Researcher: The target is a polyketide cyclase from Cellulomonadaceae, possibly one domain of the protein, and the binder is a 64-residue minibinder.

Target sequence: MATTTRAARTAVDITFTLDAAPERVFPLLCPVVEYDWIPDWRCTMVHSTSGVAELGCVFLREGETWITTRYEPPTRIDYAIFVPGGSVGMLEFTLTPVGAGTRVDLASTTTATRPGAPAHGTEQERRALWDLRRRQLEHYLRTGTMLPA

Starting binder: MTRKEFIEKAQSDIVNEIIENYKNDIEMLEEIYEDWKEEAKGKPIFQIFVNIFKKALEEVKKQH

Predicted structure:
Amino acid sequence: MATTTRAARTAVDITFTLDAAPERVFPLLCPVVEYDWIPDWRCTMVHSTSGVAELGCVFLREGETWITTRYEPPTRIDYAIFVPGGSVGMLEFTLTPVGAGTRVDLASTTTATRPGAPAHGTEQERRALWDLRRRQLEHYLRTGTMLPA
Amino acid sequence: MTRKEFIEKAQSDIVNEIIENYKNDIEMLEEIYEDWKEEAKGKPIFQIFVNIFKKALEEVKKQH
Repeated sequence: MATTTRAARTAVDITFTLDAAPERVFPLLCPVVEYDWIPDWRCTMVHSTSGVAELGCVFLREGETWITTRYEPPTRIDYAIFVPGGSVGMLEFTLTPVGAGTRVDLASTTTATRPGAPAHGTEQERRALWDLRRRQLEHYLRTGTMLPA
Repeated sequence: MTRKEFIEKAQSDIVNEIIENYKNDIEMLEEIYEDWKEEAKGKPIFQIFVNIFKKALEEVKKQH
């Protein structure tokens, strides 16, 4: 097997703005509100004292284990993600007020658990995914409905 | 299953997978571990990933 040093890791930083205050945006980045704006999002809250997102809550998504590692509404939510047969990584969100809207800064760092495979796709594929997510969020914030697939 | 048990199972499954997949590429595994150590200096919560790769690296080194 041919293995290159950087092929196993993907790290991207993405910034975009939304025309809604952080208090409206933040819940959309939390389980389980993603059901309302991401097609095919399915997760199971395994442990939450409050029954919703909170620091240290654990949920399962399609065999992935997600742990909320930072929870400071309405500005900060971070996840550690364990994907058996695929990767380990982190996903960090920072929401900053900008006028009546929100700047969303996200950082995604993942490492494949095997040599030679890109972790969760290329940088370009990760950016394309979050461009789709941005459009889905914009549509939902404007209309209260999911962007048609 | 408790929160602790879910986390421990996810970590153990990942560690075992890393050991199996990197048993013949210890240099890459060490580089990944060092990269996560550097990431964790500014973000202590990421020590979780440092520990996963450390455990895997230690086990692969024993088998060498």

Where does it sit?

Modeller: Its three helices lie against target strands bearing F82, V88 and M90, and against nearby loops, including T113 to P115. All structures and binding changes here are computed predictions, not measurements. Each step alters the reference, the best binder so far.

Researcher: What does I45S do? In helix 3, I45 rests on target T69.

Modeller: Predicted binding is stronger, so this becomes the reference. Serine keeps the T69 contact and hydrogen-bonds to target D78. A small hydroxyl probably suits that acidic neighbour better than a hydrocarbon does.

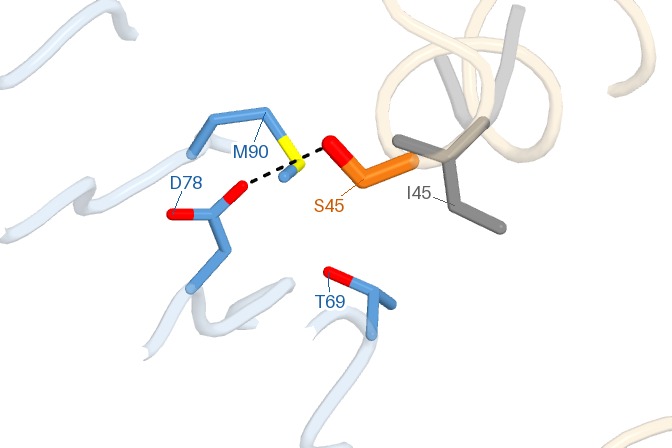
I45S near target T69, D78 and M90, with the old side chain gray, the new one orange and target residues blue. Here and below, any dashes link polar atoms that lie close in one sampled model; the text counts only contacts that most of the models share.

Researcher: And D25E, at a loop residue that grazes target P115?

Modeller: The variant is far less likely to bind, by the model, and has no reliable placement. So faint a contact does not explain this.

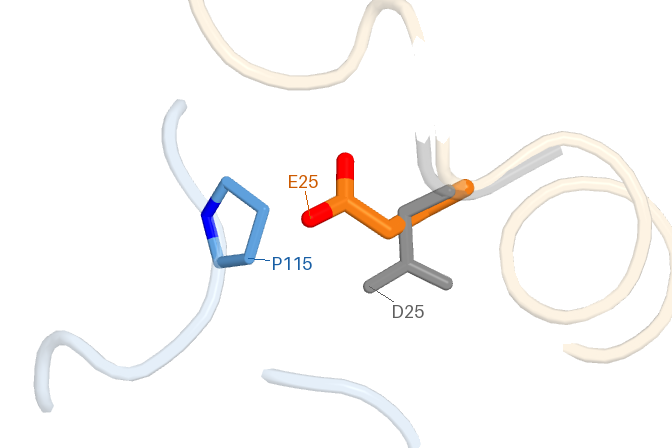
D25E beside target P115, overlaid on the reference pose.

Researcher: Next come E17F, Y22I and E31K. In helix 1, E17 hydrogen-bonds to target T113 and the G85 backbone, while Y22 bonds to the A112 backbone and covers T113 to P115. E31, in helix 2, has no lasting partner.

Modeller: Predicted binding is much weaker, with no dependable pose. Stripping polar groups and a ring from the target's loops may contribute, but no substitution is isolated.

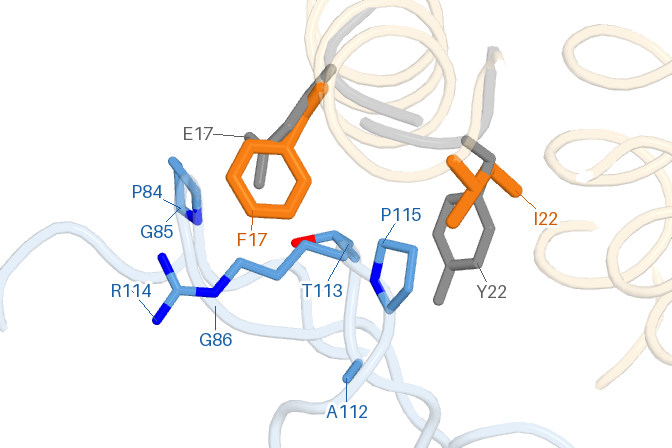
E17F and Y22I near target G85 and A112 to P115, overlaid on the reference pose.

Researcher: What about F6K, D35K and F53E? F6 in helix 1 contacts target V46, H47, V58 and L60. D35 in helix 2 pairs with target R6, and F53 in helix 3 meets V88 and T111.

Modeller: By the model, this is far less likely to bind, and its position is uncertain. Charges replace two rings at largely nonpolar patches, and an attraction to arginine becomes a potential repulsion. Any of these could matter.

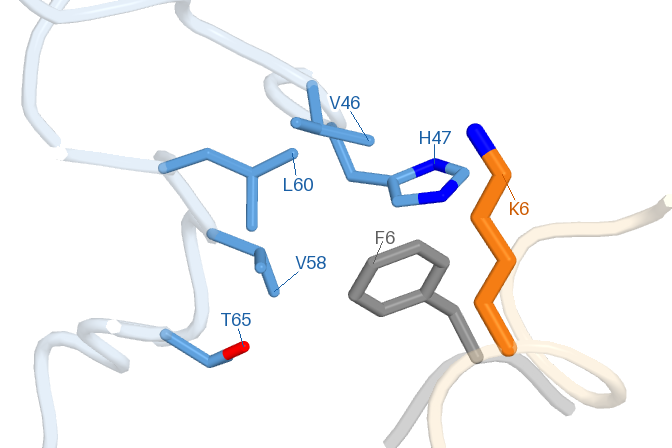
F6K among target V46, H47, V58 and L60, overlaid on the reference pose.

Researcher: Take A10T, M28E and F46Y. A10 in helix 1 brushes target F82, M28 in helix 2 touches P115, and F46 in helix 3 lies against M90 and E92.

Modeller: Predicted binding is much stronger, and all three carry forward. T10 reaches target T65 and F82, E28 keeps P115, and Y46 retains M90 while hydrogen-bonding to E92. Fuller packing and the new bond plausibly help, though the credit cannot be divided.

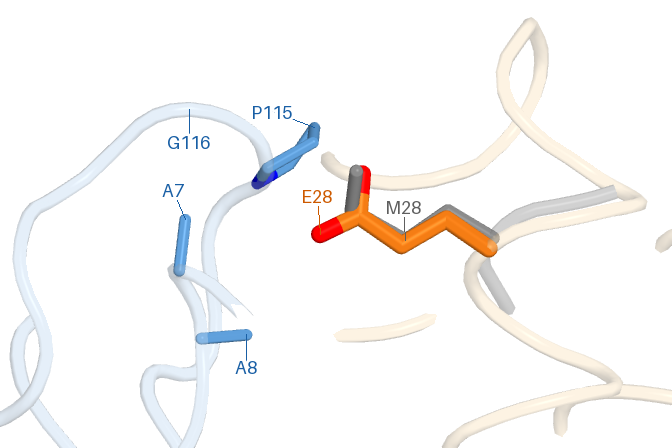
M28E near target A7, A8, P115 and G116.

Researcher: How does E17D fare, given E17's bonds to target G85 and T113?

Modeller: It is much less likely to bind, by the model. Aspartate holds the G85 backbone but loses T113. The charge is unchanged, so it is probably too short to bridge the two loops.

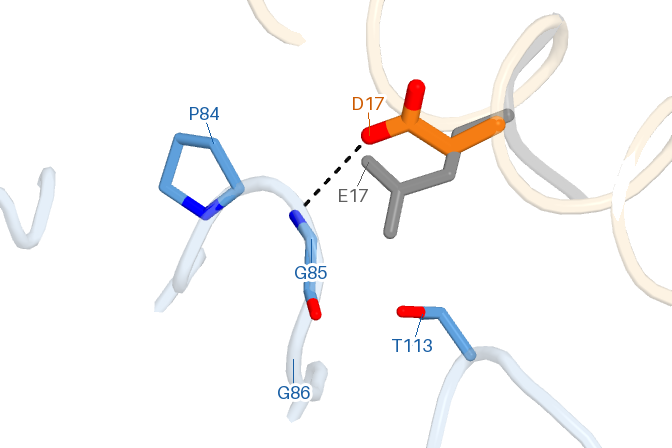
E17D near target G85 and T113.

Researcher: And Y22F? The tyrosine covers target T113 to P115 and bonds to the A112 backbone.

Modeller: Predicted binding is essentially unchanged, and the reference keeps tyrosine. The ring contacts survive while the bond disappears, suggesting the hydroxyl is dispensable.

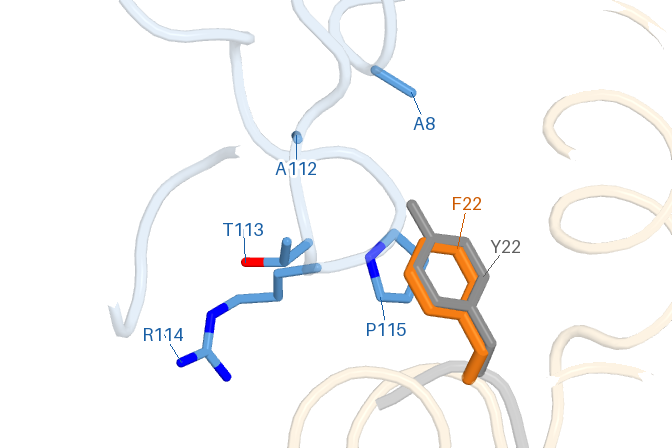
Y22F beside target A112 to P115.

Researcher: Suppose Y22F, at that same loop, comes with I14E and I48M. I14 in helix 1 contacts target F82, V88 and T113, and I48 in helix 3 touches A80 and F82.

Modeller: Predicted binding becomes far weaker, and no convincing pose emerges. Since Y22F alone is neutral, suspicion falls on the others, especially the charge placed against target F82 and V88.

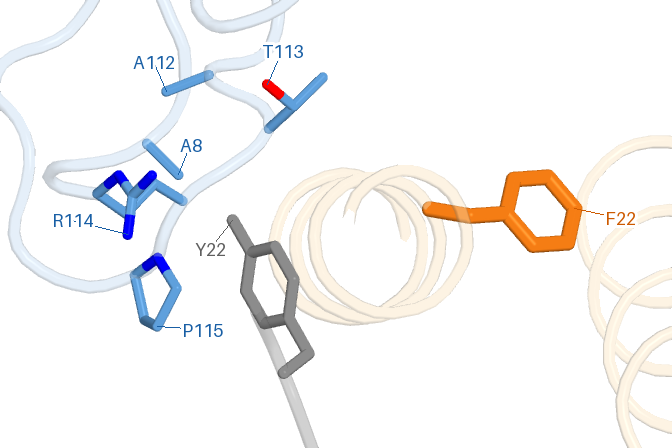
Y22F beside target A112 to P115, overlaid on the reference pose.

Researcher: What of N21K? This helix 1 asparagine hydrogen-bonds to target R114 and the T113 backbone.

Modeller: The model makes it far less likely to bind. Lysine lies along target T113 to P115 and bonds to the R114 backbone, but the T113 bond goes, and binder I14, E17 and D25 lose contacts with that loop. A long cation may fit poorly beside the arginine.

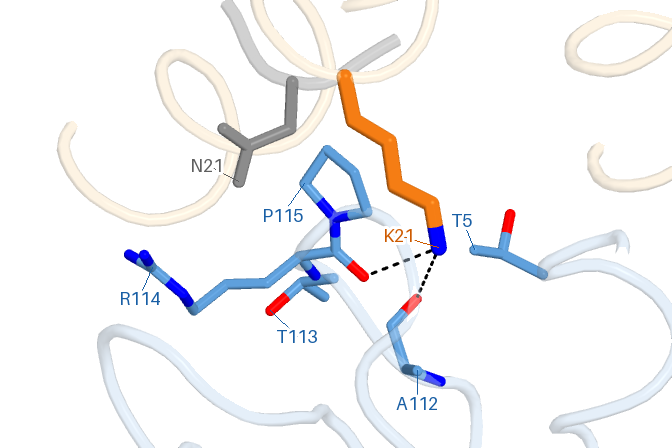
N21K against target T113, R114 and P115.

Researcher: Now I14S and F53N. Both original residues touch target V88, with I14 also on F82 and T113, and F53 on T111.

Modeller: Predicted binding is much weaker, without a trustworthy pose. Two smaller, polar side chains probably leave the hydrophobic patch poorly covered, though their separate effects are unknown.

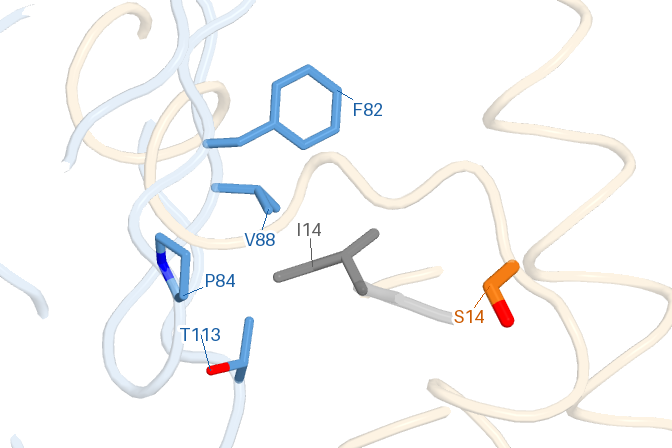
I14S near target F82, V88 and T113, overlaid on the reference pose.

Researcher: Consider R3M, F6L and K43I. R3 in helix 1 forms a salt bridge with target E54 and bonds to T49 and the G56 backbone. F6 meets V46, H47 and V58, and loop residue K43 pairs with E92.

Modeller: That combination is far less likely to bind, by the model. M3 keeps only packing contacts, L6 loses target H47, and I43 scarcely reaches E92. Removing both salt bridges is a plausible cause.

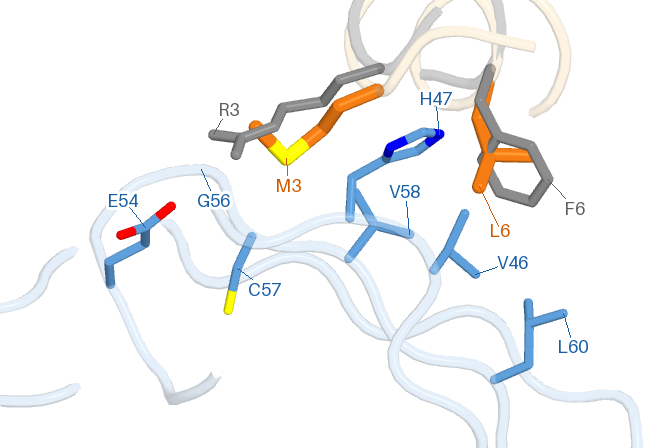
R3M and F6L near target V46, H47, E54, G56 and V58.

Researcher: How about W36Y with Y46F? W36 in helix 2 spans target G89, M90 and T109 and bonds to T111. Y46 touches M90 and bonds to E92.

Modeller: Predicted binding is weaker. Y36 contacts only target T111, keeping that bond, while F46 touches M90, E92 and T109 without bonding. Either the smaller ring or the missing hydroxyl could be responsible.

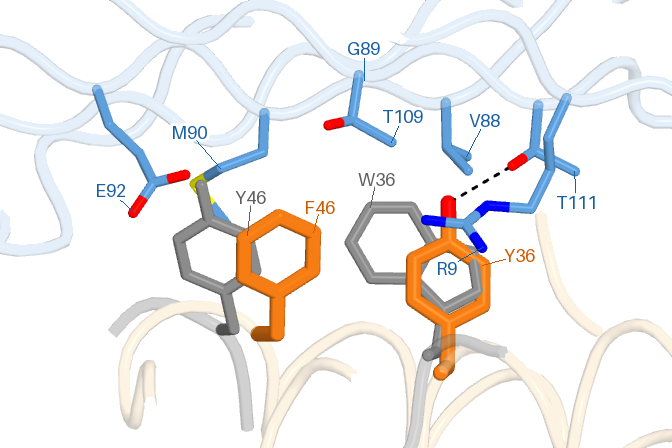
W36Y and Y46F near target G89, M90, E92, T109 and T111.

Researcher: And T2I with Y46F? T2, before helix 1, skims target H47, and Y46 has its M90 contact and E92 bond.

Modeller: Here predicted binding is far weaker. I2 finds no steady partner, and F46 again packs without bonding to target E92. That recurring loss hints that the hydroxyl matters, but the contacts do not explain the larger drop.

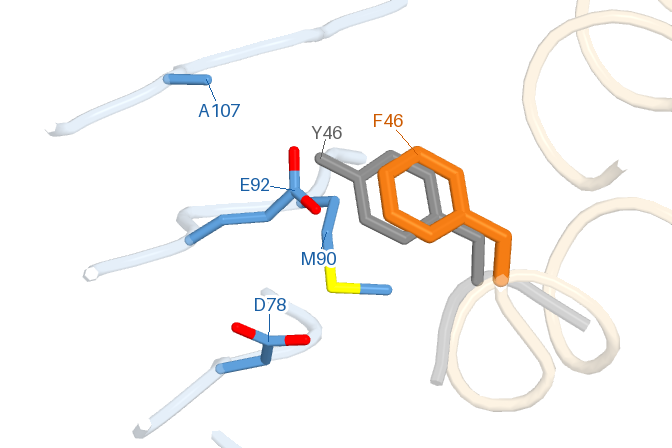
Y46F near target M90 and E92.

Researcher: What happens with E17N, where glutamate links target G85 and T113?

Modeller: The design is much less likely to bind, by the model. Asparagine only grazes both, with neither bond. Like aspartate, it probably lacks the reach.

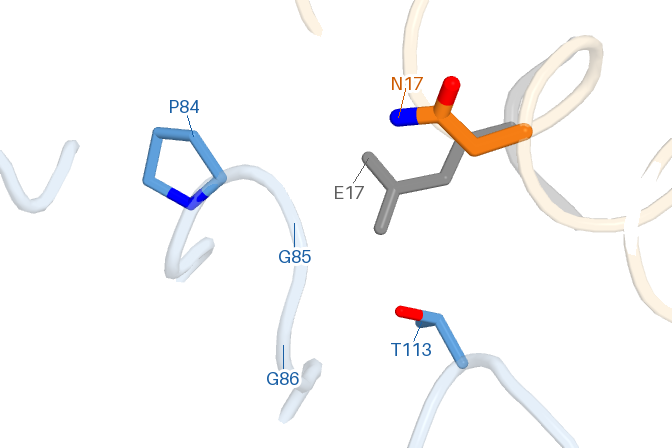
E17N near target G85 and T113.

Researcher: Next are E39Y and F53L. E39 in helix 2 forms a salt bridge with target R9, and F53 sits against V88 and T111.

Modeller: Much weaker binding is predicted. Y39 rests against target R9 and bonds to T109, while L53 has no persistent contact. The new bond may not repay the lost charge pair and packing.

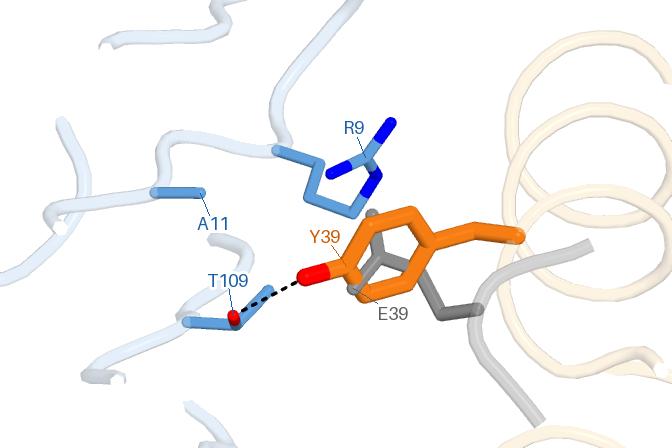
E39Y near target R9 and T109.

Researcher: What about E17R, D35S and I52Y? E17 bonds to target G85 and T113, D35 pairs with R6, and I52 in helix 3 touches F82.

Modeller: By the model, the variant is far less likely to bind, and it cannot be placed reliably. Lost polar partners or crowding at target F82 could each contribute.

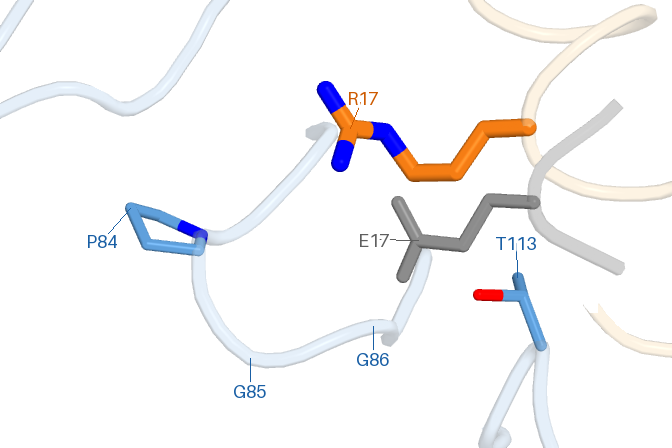
E17R near target G85 and T113.

Researcher: And R3Q with S45W? R3 engages target H47, T49, E54 and G56, while S45 touches T69 and bonds to D78.

Modeller: Predicted binding is far weaker. Q3 still bonds to target H47 and G56 but loses the E54 salt bridge. W45 bonds to the T69 backbone and gives up D78, and binder K43 parts from E92. Losing three acidic partners probably outweighs the new contacts.

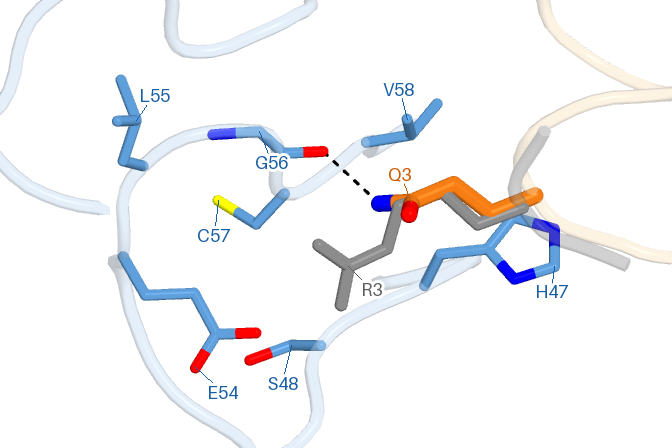
R3Q near target H47, E54, G56 and V58.

Researcher: Take Q11N, E17R and Y22F. Q11 in helix 1 has no stable contact, E17 bridges target G85 and T113, and Y22 lies along A112 to P115.

Modeller: This is less likely to bind, by the model. N11 brushes target F82, F22 keeps its ring contacts, and R17 holds nothing steadily. Losing glutamate's bonds is the likeliest cause, though it is unclear why the drop is milder than with E17D or E17N.

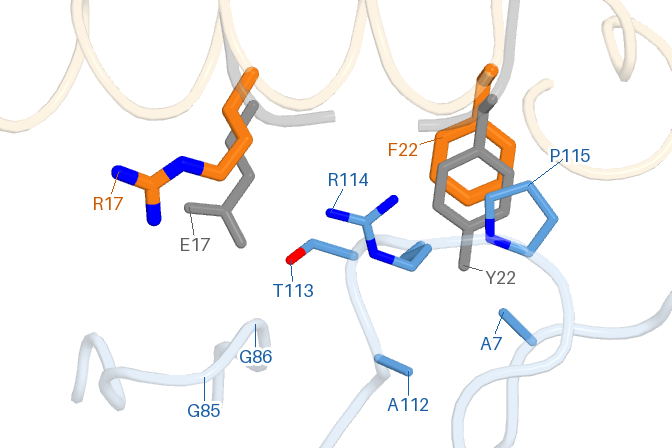
Y22F and E17R near target G85 and A112 to P115.

Researcher: What do F49I and F53N do? F49 in helix 3 contacts target A80, F82, V88, G89 and M90, and F53 meets V88 and T111.

Modeller: Predicted binding is stronger, and the pair joins the reference. I49 keeps every partner except target G89, and N53 only skims V88. Binder E39 gains target T109, and the S45 backbone bonds to T69. Smaller side chains may let the helices settle differently, but neither substitution is isolated. Since F53N also appears in the failed pairing with I14S, its effect may depend on its neighbours.

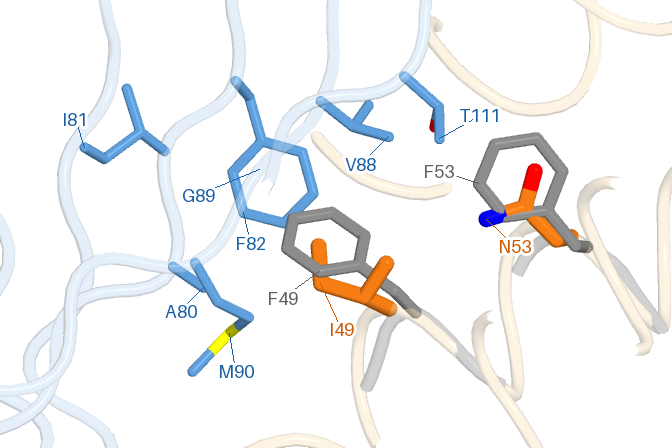
F49I and F53N near target A80, F82, V88, M90 and T111.

Researcher: Which design is best overall?

Modeller: This one, carrying A10T, M28E, I45S, F46Y, F49I and F53N. Its modelled interface is confident, and its predicted binding is much stronger than the starting binder's.

Final binder: MTRKEFIEKTQSDIVNEIIENYKNDIEELEEIYEDWKEEAKGKPSYQIIVNINKKALEEVKKQH

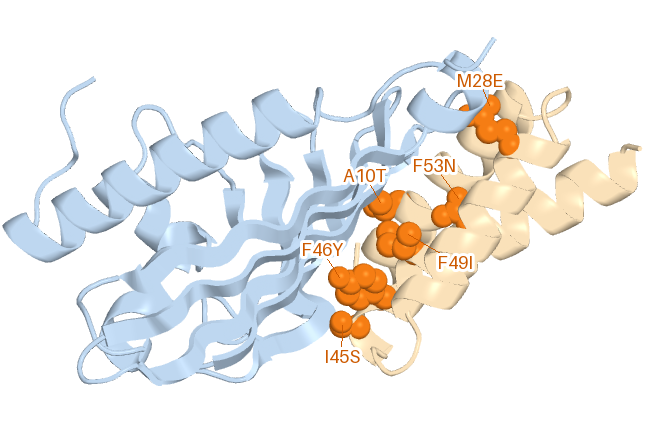
The final complex, with the target pale blue, the binder pale orange and side chains that differ from the start as orange spheres.

Researcher: So what does this target want?

Modeller: The predictions favor a hydrophobic centre with polar partners around it. Binder I14, I48, I49 and I52 cover target F82 and its surroundings, with T10 alongside. F6 covers the patch at target V46 and V58, and W36 spans G89 to T111 across neighbouring strands. Position 49 accepts a branched aliphatic side chain, at least together with N53.

The clearest single-substitution lessons are a small hydroxyl at binder position 45 for target D78, glutamate at 17 to reach both G85 and T113, and asparagine over lysine at 21. Position 22 takes either tyrosine or phenylalanine, and 25 prefers aspartate to glutamate for unclear reasons. Grouped substitutions suggest, less firmly, keeping binder R3 for target E54, E39 for R9, and K43 and Y46 for E92.

The predictions argue against shortening binder residue 17, putting charged or small polar side chains at 14, and trading salt bridges for packing alone.